Biochemist: Our target is a DUF3846 domain-containing protein from Eubacteriales, possibly just one domain of it.

Target sequence: MKVLVVRPMEMPEVQEIDHTLSAMQELVGGTIQAVYPFDDPVALIANDEGKLLGLPWNRALTDDHGVPYDIVCGTFFVAGLKEDDFASLTEQQIEKYKDKYSNEMILSVPKQPEAHKKPMKKEKHEHER

Starting minibinder, 77 residues: GLTPREEMQLVVAENADVLGRVMRAADEMGDPGPHYHVMFTYRRVPYRDPESGEIRERAGLAEARPFTPEDLARLRR

Folding the sequences together gives this model.
């Protein structure tokens, strides 16, 4: 199955993967979630727990005006859709989404901790991300 | 030619001043997150490949901005 893989801070690349849950889960690093942010018959498959696990911000989902409404965290891929199942992307779909994910990226830079801001570690704060 | 990682490293290095301004803006807006997040938009720019001598294209910065308070509020809700 031919898909477009998008890793944080990298240009997208086409990969051939096995059409199995195991291959998809290994690619995104966990349980998959499929979302359908496009009008085309394609799915965006990402880590279901990417935000909870604190995976790096990868790309934004944007509305028709380019306004971001969601963030995809960690590696994701775009696959085609056929008859209620995932399928290979067509060549036109590959070109379309390769161009899309080559034009925008999110850079994430860790903030430096201040010496006096070591009050609480890993308690409730991680649940708010 | 440039690898995908090298291409991105070059864009970041060329625009360190923009990154500094974005980080200061994020601090002023009071974003409590552990990271600065910057949205980059790219354009294609010519460069001479030092290994082949050929003129090729690479990513260059078109625009960089922080996520606004409105963006962050939308993304949290």
């Amino acid at each position: 199955m031919k898909v477009l893989v998008v890793r944080p801070m990298e240009m997208p690349e086409v990969q051939e993967i096995d059409h199995t849950l195991s291959a998809m889960q290994e690619l995104v690093g966990g349980t998959i979630q499929a979302v359908y942010p496009f009008d085309d018959p394609v799915a965006l498959i990402a880590n279901d727990e990417g935000k909870l696990l604190g995976l790096p911000w990868n790309r934004a989902l944007t509305d028709d005006h380019g306004v971001p409404y969601d963030i995809v965290c960690g590696t994701f891929f775009v696959a085609g859709l056929k008859e209620d199942d995932f399928a290979s992307l067509t060549e036109q779909q590959i070109e379309k989404y390769k161009d899309k994910y080559s034009n925008e990226m999110i850079l994430s830079v860790p903030k430096q901790p201040e010496a006096h801001k070591k009050p609480m570690k890993k308690e409730k704060h991680e649940h708010e991300r | 030619g440039l690898t995908p990682r090298e291409e991105m490293q070059l864009v970041v290095a060329e625009n360190a001043d923009v990154l500094g301004r974005v980080m200061r803006a994020a601090d002023e807006m009071g974003d409590p997150g552990p990271h600065y997040h910057v949205m980059f938009t790219y354009r294609r720019v010519p460069y001479r490949d030092p290994e082949s001598g050929e003129i090729r294209e690479r990513a260059g910065l078109a625009e960089a901005r922080p996520f606004t308070p409105e963006d962050l509020a939308r993304l949290r809700r």

Where do they meet?

Structural biologist: The binder's first strand pairs with target residues Asn103 to Val109, and the preceding loop reaches target Lys111. Its first helix covers target Met9, Met105 and Leu107, while its C-terminal loop and second helix lie against target Trp57 and Val67 to Ile71. All structures and outcomes here are computed, not measured.

Biochemist: What does H35N do, where the first strand's histidine touches target Val109 and Pro110?

Structural biologist: It is predicted to be neutral, so the start remains our working design. Asparagine keeps only Val109, suggesting the proline contact is dispensable.

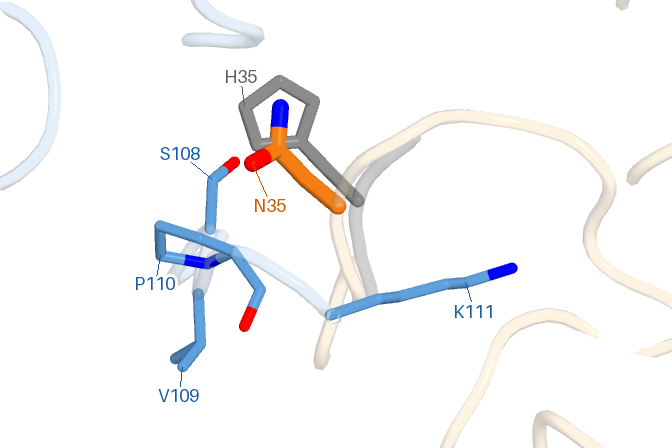
H35N beside target Val109 and Pro110, with the old side chain gray, the new one orange and target residues blue. These views use one predicted model apiece and draw its polar contacts as dashes; the discussion ignores those that don't recur across predictions.

Biochemist: In the second helix, Leu75 rests against target Tyr69, Asp70 and Ile71. What about L75R?

Structural biologist: That design ranks lower. Arginine finds no lasting contact, probably because its charged end suits this largely hydrophobic patch poorly.

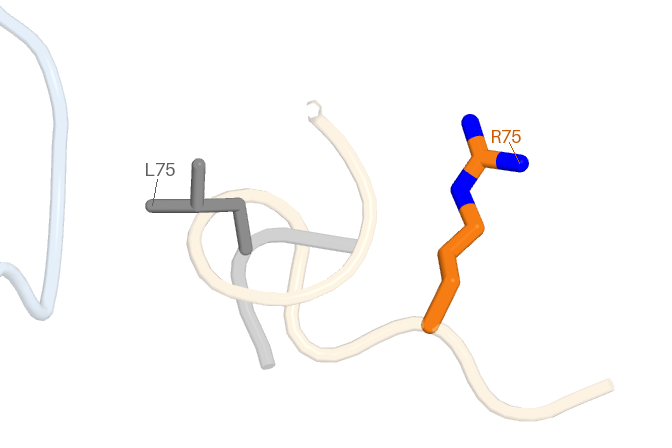
L75R, with the old binder overlaid on the new pose.

Biochemist: And H35F with D71E? Besides that histidine by target Val109 and Pro110, it replaces a second-helix aspartate touching target Pro68.

Structural biologist: The ranking hardly moves. Phenylalanine adds target Ser108 and glutamate only grazes Pro68, so the effects may be small or cancel.

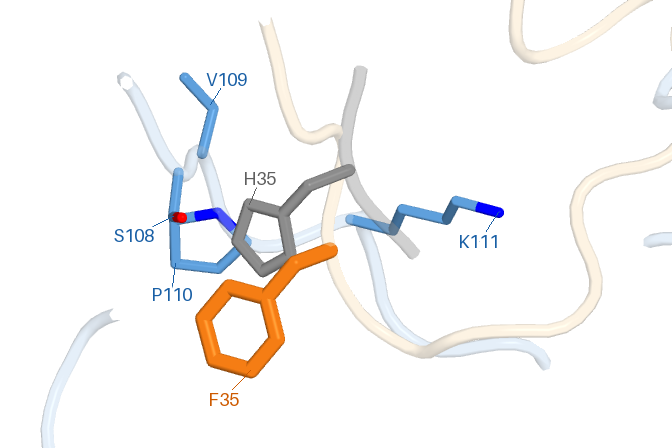
H35F with target Ser108 through Lys111.

Biochemist: Next come G33D and R74Y. Binder Gly33 hydrogen-bonds through its backbone to target Lys111; binder Arg74 touches target Val67 and Tyr69 and bonds to the Pro68 backbone.

Structural biologist: Predicted affinity is about the same. Aspartate preserves the loop's bond, while tyrosine keeps only Tyr69, so arginine's other contacts seem nonessential.

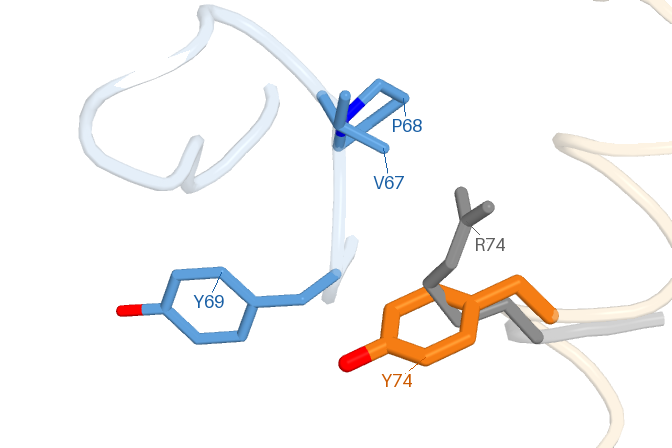
R74Y with target Val67, Pro68 and Tyr69.

Biochemist: What of P4I with F40H? First-helix Pro4 grazes target Met11; strand residue Phe40 pairs with target Met105 and covers Leu107.

Structural biologist: The pair is expected to hurt. No reliable pose emerges, so new contacts are unknown. A polar histidine may suit those greasy neighbours badly, but either mutation could be responsible.

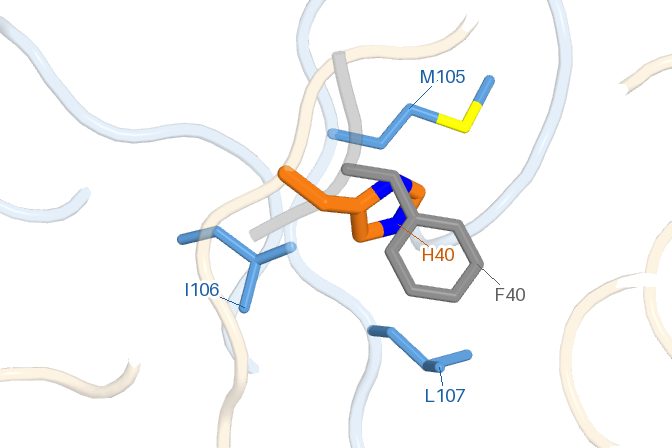
F40H with target Met105, Ile106 and Leu107.

Biochemist: D71L and L72M alter second-helix residues that respectively touch target Pro68 and skim target Trp57. The result?

Structural biologist: No appreciable change in rank. Methionine settles against Trp57, but the Pro68 contact loosens and the helix loses target Tyr69, perhaps an even trade.

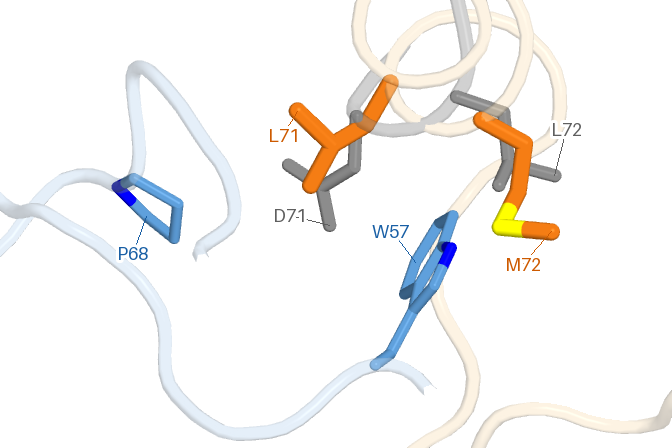
D71L and L72M with target Trp57 and Pro68.

Biochemist: How about P34E, where the binder's loop makes a backbone hydrogen bond with target Lys111?

Structural biologist: It ranks level with the start, still our working design. The bond survives, presumably because it needs no particular side chain.

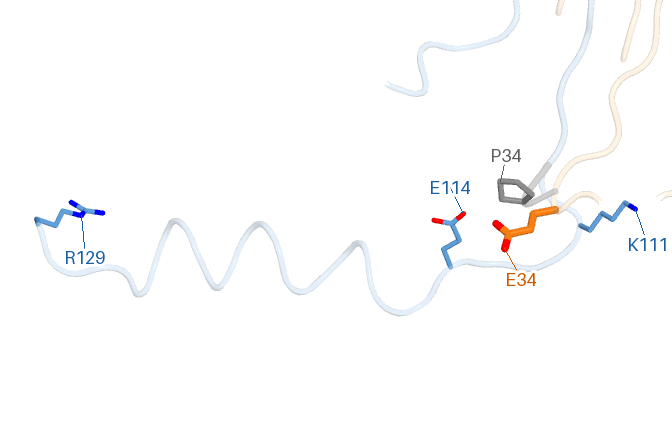
P34E with target Lys111, Glu114 and Arg129.

Biochemist: Now Y36L with F40L. On the binder's strand, Tyr36 pairs with target Val109 and touches Lys111, while Phe40 pairs with target Met105 and touches Leu107.

Structural biologist: This ranks higher and becomes the working design. Both leucines retain those contacts, and binder His37 swaps its hydrogen bond to target Ser108 for packing against Ile106 and Ser108. Smaller side chains may let the strands fit better, though neither earns individual credit.

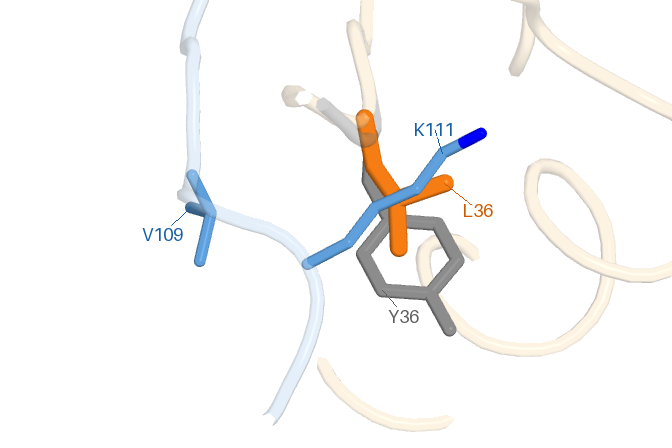
Y36L with target Val109 and Lys111.

Biochemist: On the same strand, Val38 pairs with target Leu107, and Thr41 brushes target Asn103 and Glu104. What do V38W and T41Q do?

Structural biologist: Predicted affinity is far lower. Both positions keep their contacts, but binder His37 reverts to its earlier arrangement and binder Met23 loses target Leu107. Tryptophan's bulk may be disruptive, although glutamine could contribute.

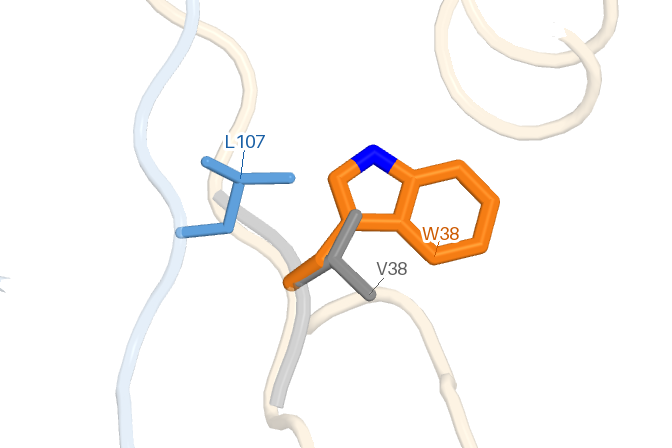
V38W with target Leu107.

Biochemist: And R5K with V38I? First-helix Arg5 scarcely reaches target Glu10, and the valine offers target Leu107 only backbone pairing.

Structural biologist: The modelled interaction gets stronger, and both mutations are carried forward. Lysine lies against Glu10, and isoleucine adds packing against Leu107. Its extra carbon may fill a gap, but the two effects cannot be separated.

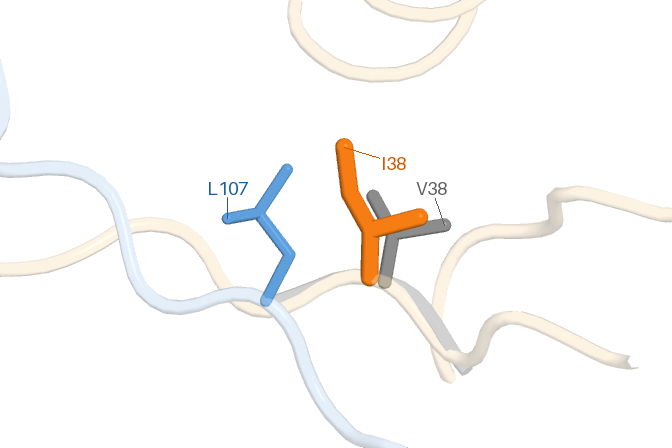
V38I with target Leu107.

Biochemist: E7D shortens a first-helix glutamate lying against target Met11. Does that matter?

Structural biologist: It is predicted to be deleterious. Aspartate still touches Met11, but binder Met8 loses target Glu10 and Met11. Aspartate is a poorer helix former and may unsettle this turn.

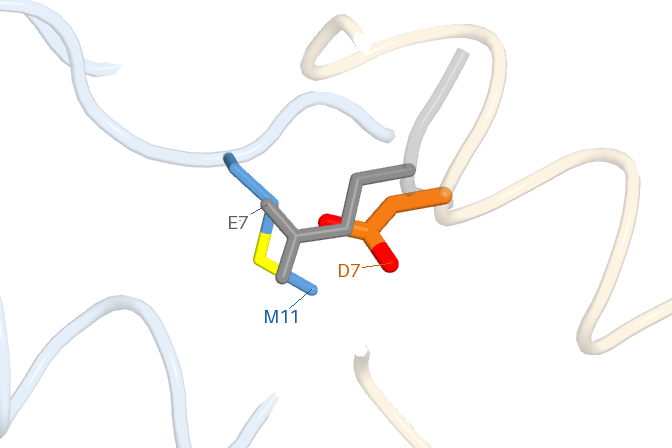
E7D with target Met11.

Biochemist: What about T41Y with L72F? The threonine skims target Asn103 and Glu104, and the leucine skims target Trp57.

Structural biologist: Together they are predicted to be neutral, and neither is kept. Tyrosine now leans on Glu104, but binder Leu40 loses target Met9, possibly offsetting that. Phenylalanine stays peripheral.

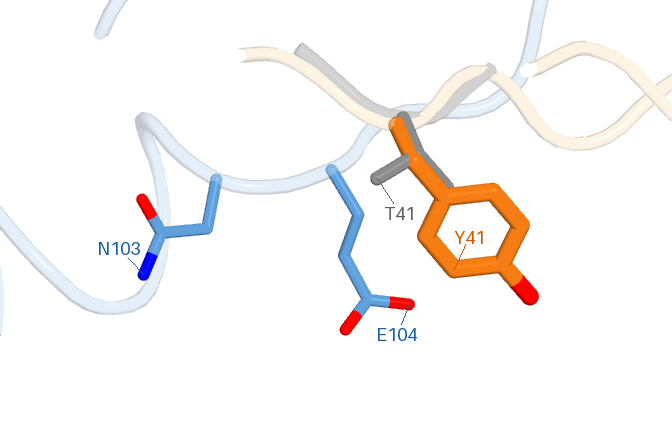
T41Y with target Asn103 and Glu104.

Biochemist: Then I38S with Y42D. Binder Ile38 pairs with and covers target Leu107; binder Tyr42 pairs with target Asn103 and lies across Asn103 to Met105.

Structural biologist: This design ranks far lower, and its placement is too uncertain to assign contacts. Two small polar residues probably strip nonpolar packing from the strand.

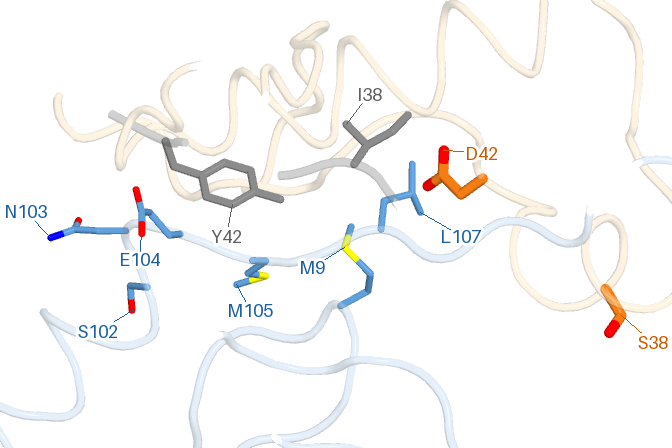
Y42D and I38S overlaid on the earlier design's pose, with target Asn103, Met105 and Leu107.

Biochemist: Pro32, in the binder's loop, hardly meets target Lys111. How does P32D fare?

Structural biologist: The modelled interaction gets weaker. Aspartate also only grazes the lysine, despite their opposite charges. Proline's rigidity may have steadied the loop.

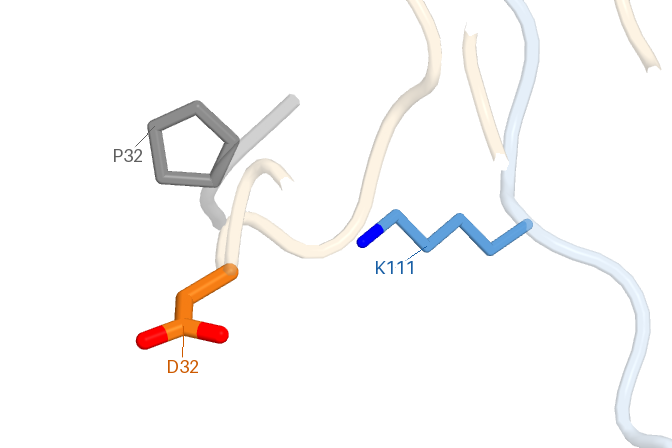
P32D with target Lys111.

Biochemist: And L75K? That leucine now sits against target Trp57, Tyr69, Asp70 and Ile71.

Structural biologist: It is expected to hurt. Lysine holds no stable contact, and binder Arg74 loses target Val67 and its bond to Pro68. As with arginine, charge seems a poor substitute for hydrophobic packing.

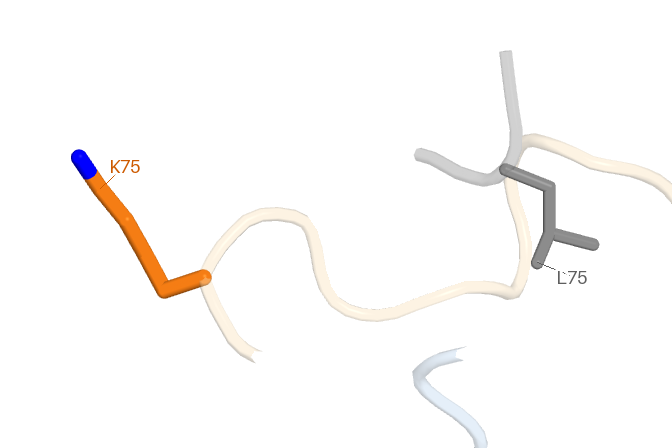
L75K, with the old binder overlaid on the new pose.

Biochemist: What about L36Y with H37N? Binder Leu36 pairs with target Val109 and touches Lys111; binder His37 touches target Trp57, Ile106 and Ser108.

Structural biologist: Predicted affinity is lower. Tyrosine keeps leucine's contacts, while asparagine keeps Trp57 and Ile106 and hydrogen-bonds to Ser108. Packing shifts elsewhere in both directions, so the contacts give no clear explanation.

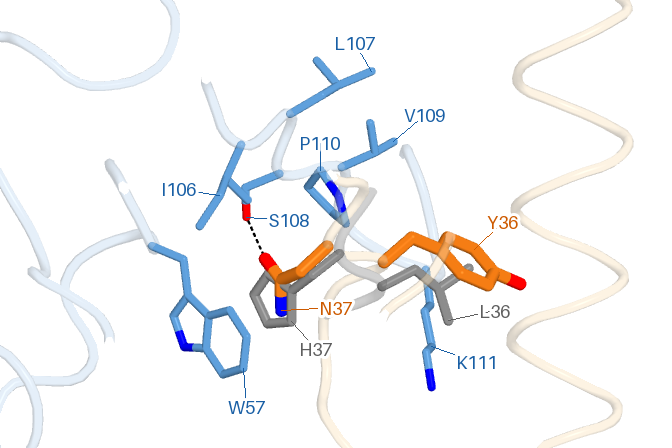
H37N and L36Y with target Trp57 and Ile106 through Lys111.

Biochemist: P32E puts glutamate at the loop proline that brushes target Lys111. What happens?

Structural biologist: It ranks lower. Glutamate has no consistent target partner. Since both acids fall short, lost rigidity or unwelcome negative charge could be the cause.

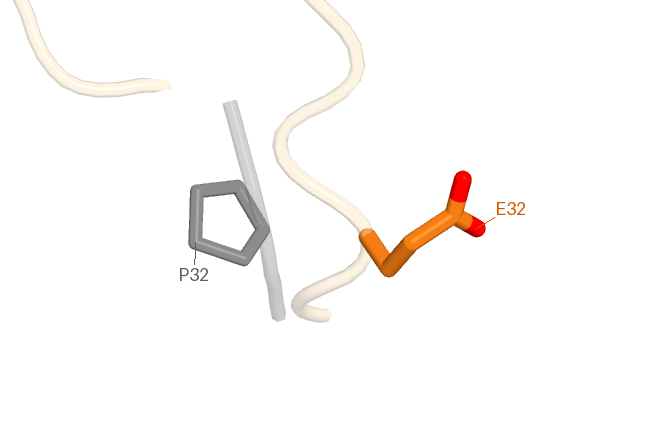
P32E, with the old binder overlaid on the new pose.

Biochemist: And Y42L, replacing the tyrosine paired with target Asn103 and spread over Asn103 to Met105?

Structural biologist: It is predicted to be beneficial and is kept. Leucine preserves the backbone bond and confines its packing to Met105. Binder Leu40 also gains packing there, and binder Pro4 gains a backbone bond with target Met11. The smaller side chain may let strand and helix settle closer to the target.

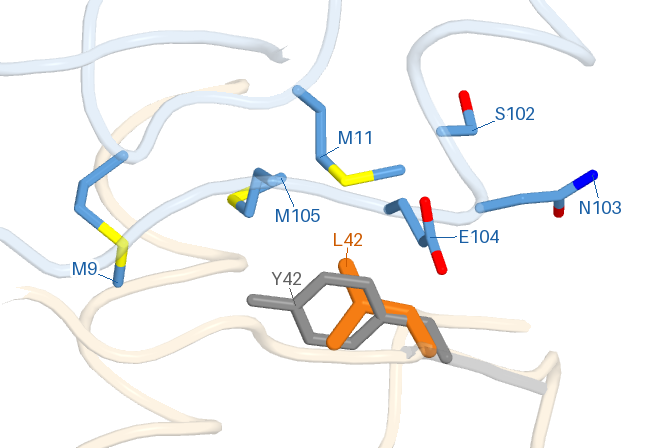
Y42L with target Met9, Met11 and Ser102 through Met105.

Biochemist: Which design is best overall?

Structural biologist: That one, carrying R5K, Y36L, V38I, F40L and Y42L. It ranks far higher than the start, with a confidently predicted interface.

Its sequence: GLTPKEEMQLVVAENADVLGRVMRAADEMGDPGPHLHIMLTLRRVPYRDPESGEIRERAGLAEARPFTPEDLARLRR

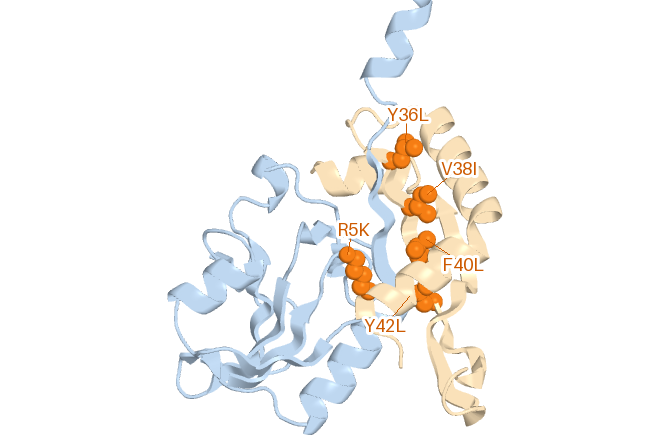
The final complex, target pale blue and binder pale orange, with side chains that differ from the start as orange spheres.

Biochemist: So what does this target want from a binder?

Structural biologist: The predictions favor a strand paired with target Asn103 to Val109 and bearing medium-sized aliphatic side chains: binder Leu36, Ile38, Leu40 and Leu42. Only the last was isolated as a single mutation. Around that strand, they favor binder Leu75 on the patch by target Ile71, Pro32 in the loop, and Glu7, perhaps with Lys5, in the first helix. Binder positions 33 to 35, 71, 72 and 74 appear tolerant.

They argue against positive charge at binder position 75, acids at 32 and aspartate at 7. Less certainly, because those mutations came in pairs, they disfavor great bulk at 38 and polar replacements at 38, 40 and 42.